Interviewer: What surface does the binder cover on this target, the IIB subunit of a bacterial PTS sugar transporter?

Designer: A patch of loops and neighboring helices, where nonpolar side chains mix with polar groups and arginines. The 93-residue minibinder lays its second and third helices across it. All structures and binding effects here are calculated, and only experiments could confirm them.

Interviewer: The target sequence is MKILLICAVGMSTSLIVKKMQEIAPEGIQIKADASSNLNEIIDGYDVVLIGPQIRFRETQIREIAKDKNIAVGLIEPIWYGRLMVKEILEYALDLGKERG

The binder starts as SSVAKRLFKAGIEMKRIIRANIDNLSDETIDRIIKMLQDEFDRAVEAYNRLKAGDDDDDDDEAEEEYYLKLYVHILDMIILALMMELQERALQ

The first candidate is V45I. What does the binder's V45 touch?

Designer: From helix 2, it rests against the target's loop residue V9. The edit is predicted to boost binding and enters the baseline, the best design so far. I45 only grazes target A8, but binder F41 gains contact with target Q53 and F56, so the benefit may come from how the helix settles.

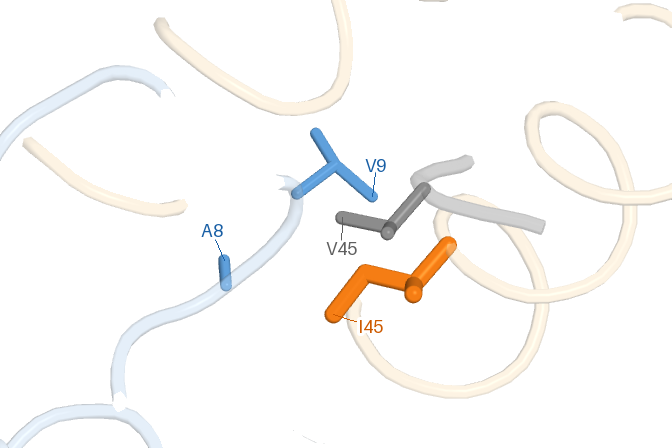
V45I near target A8 and V9, with the old side chain gray, the new one orange and target residues blue. Here and below, any dashes link polar atoms that lie close in one sampled model; a bond that most other predictions lack is treated as absent in the text.

Interviewer: What about L81M, in helix 3?

Designer: L81 sits against target Q53, P77 and Y80. The modelled interaction gets much weaker, and no reliable binding arrangement emerges. Methionine is also nonpolar, so leucine's compact, branched shape probably matters here.

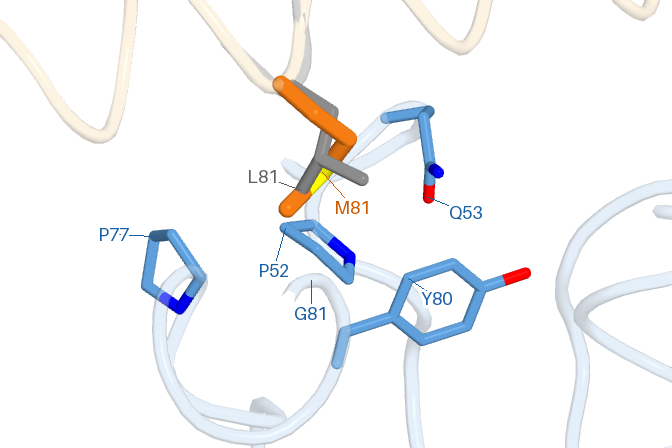
L81M with target P52, Q53, P77, Y80 and G81.

Interviewer: And D77E, on the same helix?

Designer: D77 packs against target Q53 and hydrogen-bonds to it. This edit is computed to be unfavorable. E77 keeps both interactions, but binder Q38 and L81 lose theirs with Q53, and F41 leaves target F56. The longer side chain may unsettle its neighbors.

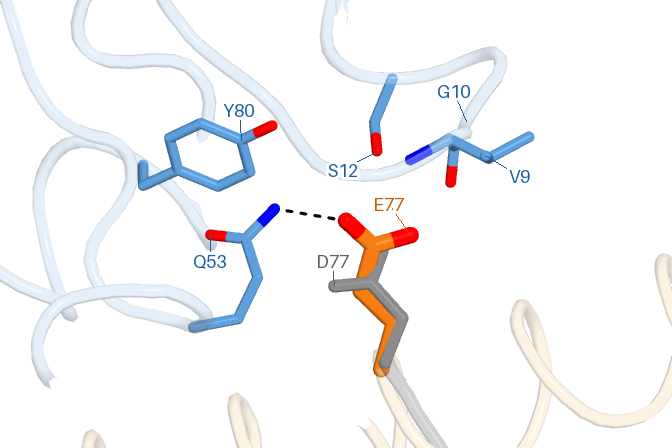
D77E with target V9, G10, S12, Q53 and Y80.

Interviewer: What happens with N49F?

Designer: N49, in helix 2, just brushes the target's loop residue S36. Predicted binding is essentially unchanged, so asparagine stays. The ring reaches target V9, A34 and S36, but that added contact brings no evident gain.

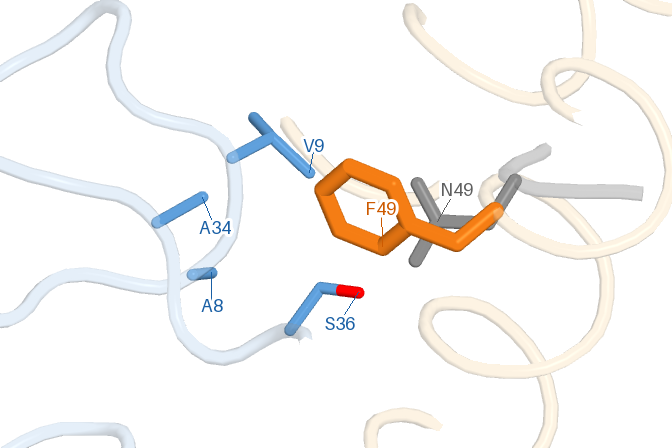
N49F with target A8, V9, A34 and S36.

Interviewer: How does I34Y/K70G fare?

Designer: I34, in helix 2, grazes target R55, while K70, in helix 3, has no consistent partner. The pair is expected to hurt badly. Y34 still only skims R55, G70 makes no stable contact, and binder M84 loses target Q53. The contacts explain little. Glycine may destabilize the helix, but neither edit is tested alone.

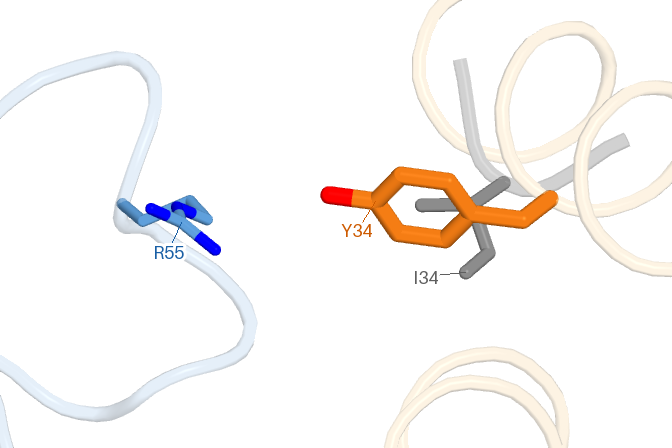
I34Y beside target R55.

Interviewer: Next is F41L/M85R.

Designer: F41 lies against target A8, Q53 and F56, and M85, in helix 3, against target P77 and G81. Together the edits are predicted to diminish binding sharply, leaving the binder's placement uncertain. A charge may suit M85's nonpolar spot poorly, though the smaller residue at 41 could also contribute.

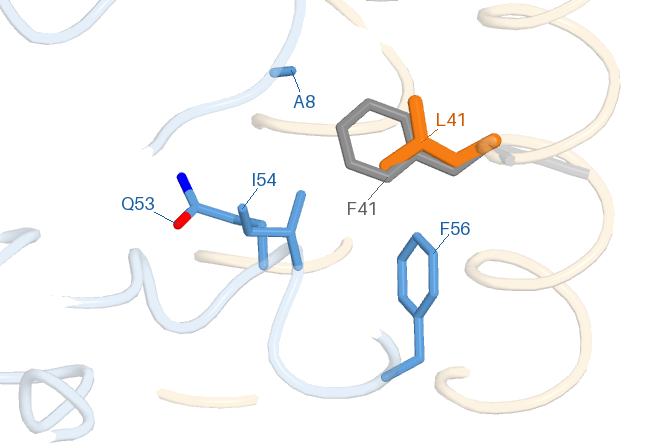
F41L, laid onto the earlier design's pose, with target A8, Q53, I54 and F56.

Interviewer: What does D42S/I45V do?

Designer: D42, in helix 2, packs against target F56 and forms a salt bridge with R57; I45 lightly touches target A8. The modelled interaction gets weaker. S42 loses the bridge and hardly reaches F56, V45 returns to target V9, and binder F41 loses F56. Undoing the earlier edit could account for the decline, so the bridge's own worth is unclear.

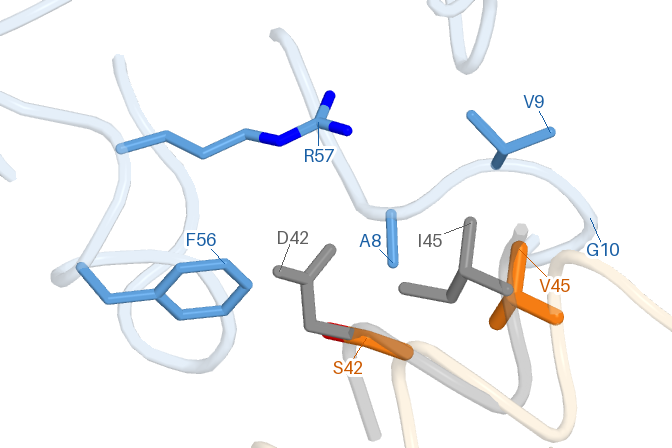
D42S/I45V with target A8, V9, G10, F56 and R57.

Interviewer: And E46I/M84S?

Designer: E46, in helix 2, is at the fringe of target R57. M84, in helix 3, nestles among target P52, Q53, R55 and P77. The combination is computed to be highly unfavorable, with no dependable model of the complex. A small, polar serine probably leaves methionine's space unfilled, although removing an acid near R57 may also cost something.

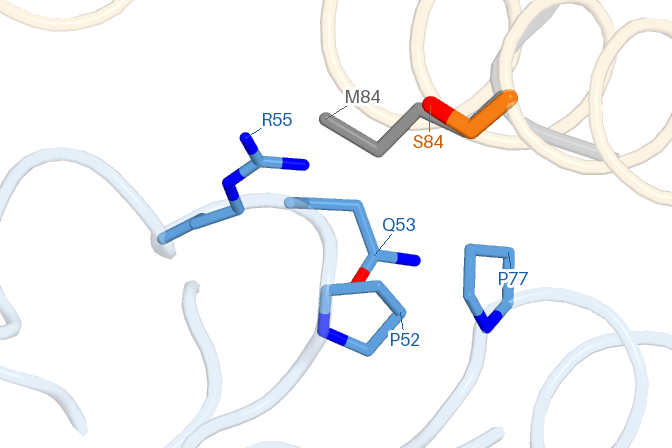
M84S with target P52, Q53, R55 and P77.

Interviewer: Where does N49I/M85N lead?

Designer: N49 has only its glancing contact with target S36, while M85 covers target P77 and G81. Predicted binding falls steeply, and the binder finds no convincing position. Since 49 tolerates phenylalanine, I suspect the short, polar asparagine at 85, but the pair cannot establish that.

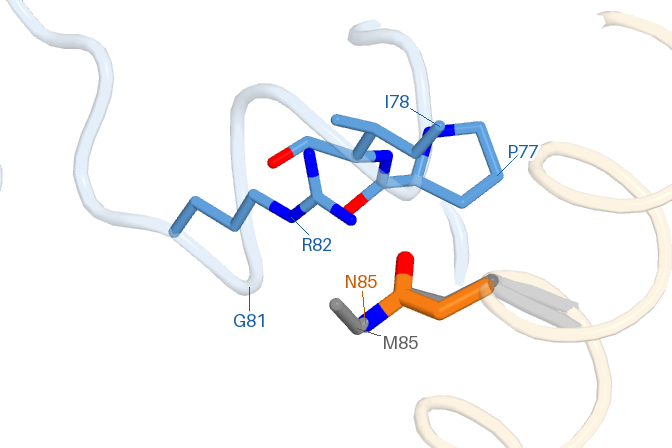
M85N, laid onto the earlier design's pose, with target P77, I78, G81 and R82.

Interviewer: Then comes M84A/E89R.

Designer: M84 contacts target P52, Q53, R55 and P77. Farther along helix 3, E89 leans on target I78 and pairs with R82. These edits are expected to hurt greatly, and the docking becomes uncertain. Alanine removes most of a packing side chain, while arginine puts like charges together. Either could be responsible.

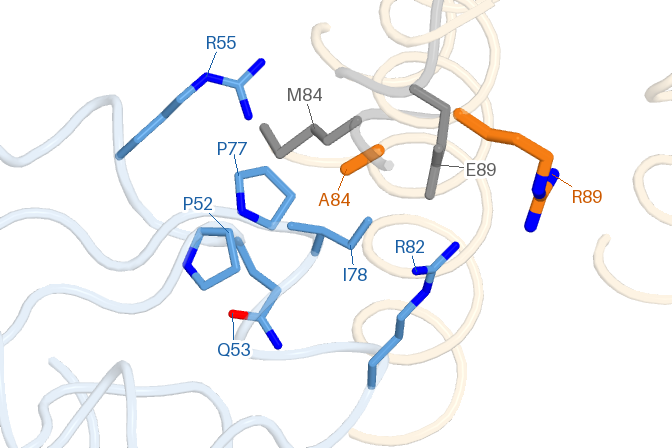
M84A/E89R with target P52, Q53, R55, P77, I78 and R82.

Interviewer: What about D42E?

Designer: D42 has its contact with target F56 and its bridge to R57. The edit is computed to be roughly neutral and is not kept. E42 stays against F56 without the bridge, suggesting that this particular pairing is dispensable, at least while an acid remains.

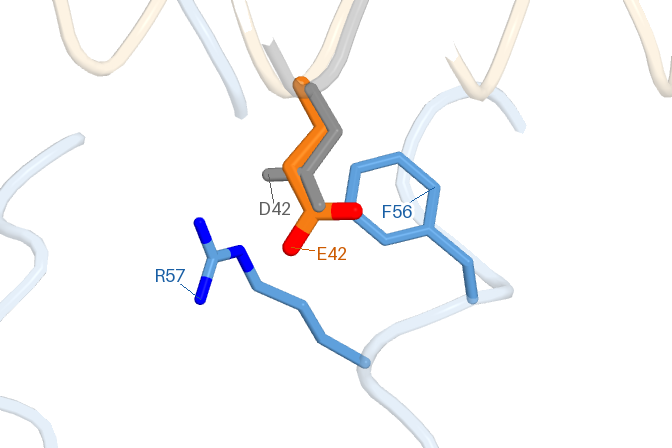
D42E with target F56 and R57.

Interviewer: How about Y48N/L81F?

Designer: Y48, in helix 2, covers target V9, and L81 meets target Q53, P77 and Y80. The modelled interaction becomes far weaker, with no trustworthy pose. Asparagine gives up a broad aromatic face, and phenylalanine may crowd a site that also disfavors methionine. Their effects cannot be separated.

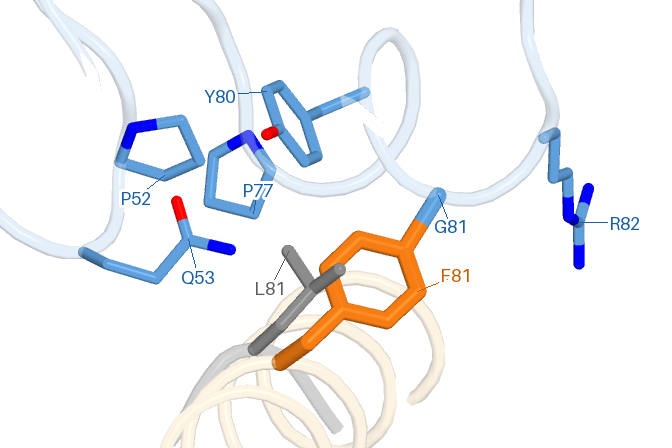
L81F with target P52, Q53, P77, Y80, G81 and R82.

Interviewer: And Y48M/M85H?

Designer: These replace the tyrosine on target V9 and the methionine on target P77 and G81. A large drop in binding is predicted, and the complex has no well-supported arrangement. Histidine may be too polar and rigid at 85, or methionine a poor substitute for the ring at 48.

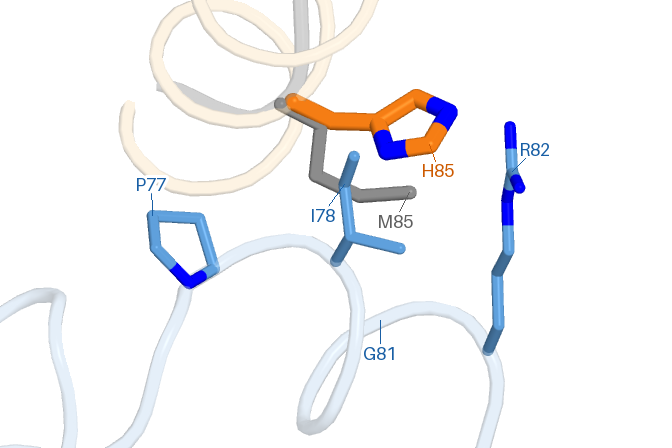
M85H, laid onto the earlier design's pose, with target P77, I78, G81 and R82.

Interviewer: What happens with F41L/D77E?

Designer: F41 touches target A8, Q53 and F56, and D77 hydrogen-bonds to Q53. The modelled interaction gets stronger, and both edits join the baseline. L41 keeps Q53 and F56 but releases A8. E77 now packs against A8 and Q53, hydrogen-bonding to A8's backbone and target S12. Binder K70 gains target V9, while M84 loses Q53.

Interviewer: Why would that differ from D77E alone?

Designer: Plausibly the smaller leucine opens room for glutamate to reach the loop. An edit's value can depend on its neighbors, even those on another helix.

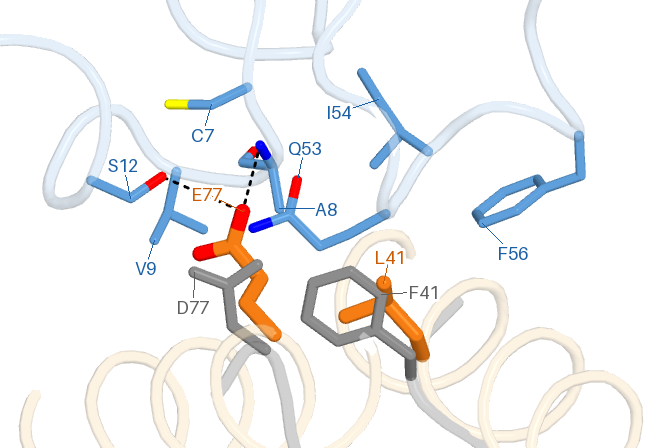
F41L/D77E with target C7, A8, V9, S12, Q53, I54 and F56.

Interviewer: Next is Q38E/A82I.

Designer: Q38, in helix 2, hydrogen-bonds to the backbone of target Q53 and rests on F56. The binder's A82, in helix 3, has no regular target contact. The pair is expected to help, and both edits carry forward. E38 keeps F56 and trades the hydrogen bond for a salt bridge with target R55, while I82 still has no steady partner. Charge pairing is a plausible reason, though isoleucine could act within the binder.

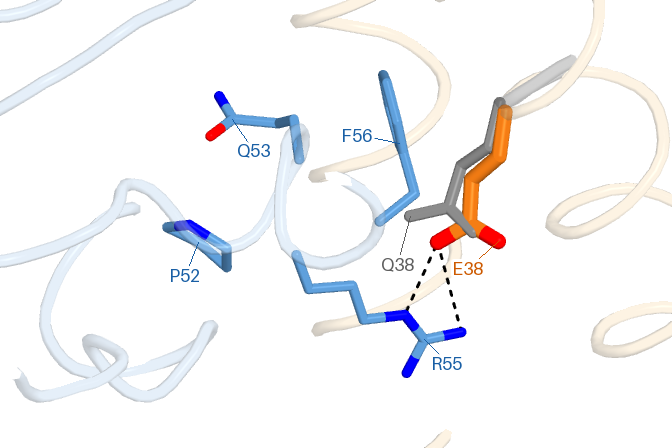
Q38E with target P52, Q53, R55 and F56.

Interviewer: What about E38D/Q88L?

Designer: E38 engages target R55 and F56. Q88, in helix 3, hydrogen-bonds to target E76 and the backbone of I78, and also packs against I78. The change is computed to be strongly unfavorable. D38 retains its partners, but L88 keeps only the packing. Binder L81 loses target P77 and E89 loses I78, while M85 gains target R82. The missing hydrogen bonds seem the likelier cause, though the shorter acid may share in it.

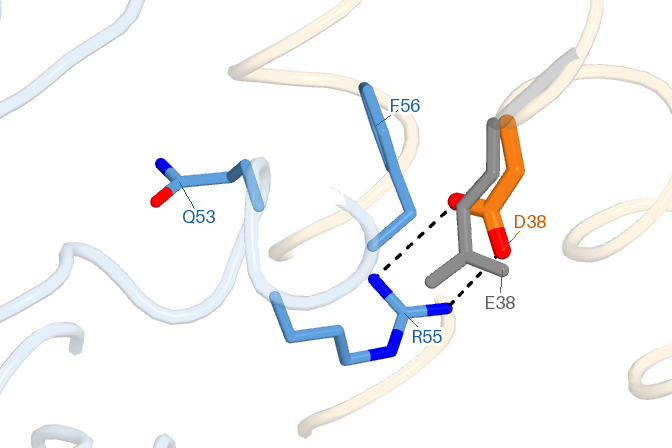
E38D with target Q53, R55 and F56.

Interviewer: How does N49F fare on this baseline?

Designer: Here N49 skims target S35 and S36. The modelled interaction holds about level, and the edit is left out. F49 again reaches target V9, A34 and S36, perhaps too peripherally to matter.

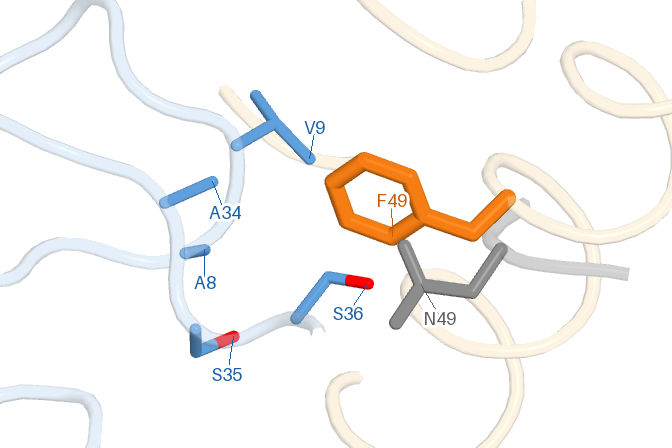
N49F with target A8, V9, A34, S35 and S36.

Interviewer: And N49R/I80L?

Designer: N49 is again beside those serines, and I80, in helix 3, presses on target Q53. The pair is expected to make little difference, so the baseline stands. R49 packs against S36 and hydrogen-bonds to its backbone, and L80 keeps Q53. Both positions appear to allow some variation.

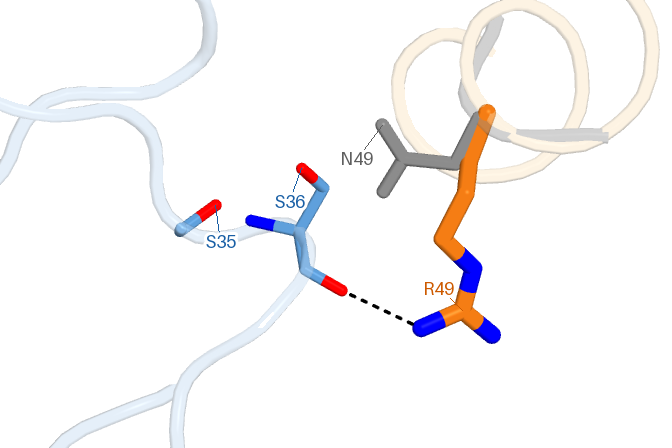
N49R with target S35 and S36.

Interviewer: Which design comes out best overall?

Designer: The one carrying Q38E/F41L/V45I/D77E/A82I. Its predicted binding is far stronger than the starting design's, and its interface is modelled with confidence. Its sequence is SSVAKRLFKAGIEMKRIIRANIDNLSDETIDRIIKMLEDELDRAIEAYNRLKAGDDDDDDDEAEEEYYLKLYVHILEMIILILMMELQERALQ

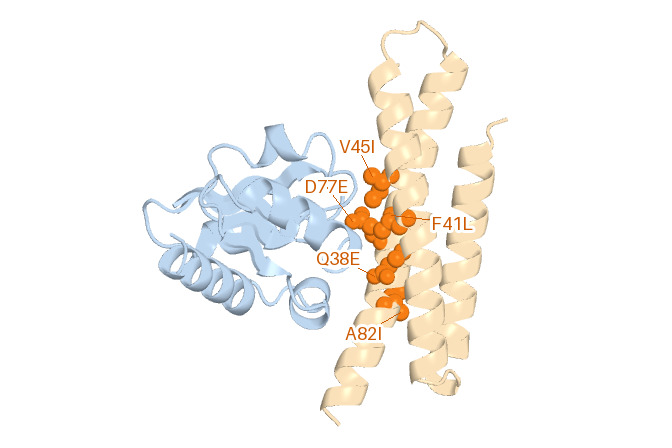
The final complex, with the target pale blue, the binder pale orange and side chains that differ from the start as orange spheres.

Interviewer: So what does this target want from a binder?

Designer: The predictions favor a close nonpolar fit over the target's P52, Q53, P77, Y80 and G81, supplied by binder L81, M84 and M85. Leucine at 81 has the most direct support, since evidence for the methionines comes from paired edits. Toward the target's A8 and V9 loop, they favor isoleucine at 45, the ring of Y48, and glutamate at 77 together with leucine at 41.

Around that core, the favored design sets binder acids E38, D42 and E89 against target R55, R57 and R82, with Q88 hydrogen-bonding to target E76 and I78. The predictions argue against reshaping L81, putting small or polar residues at 84 and 85, or placing glycine within a helix. Reversing the charge at 89 and removing the hydrogen bonds at 88 also look risky, while extra contacts at 49 offer little expected gain.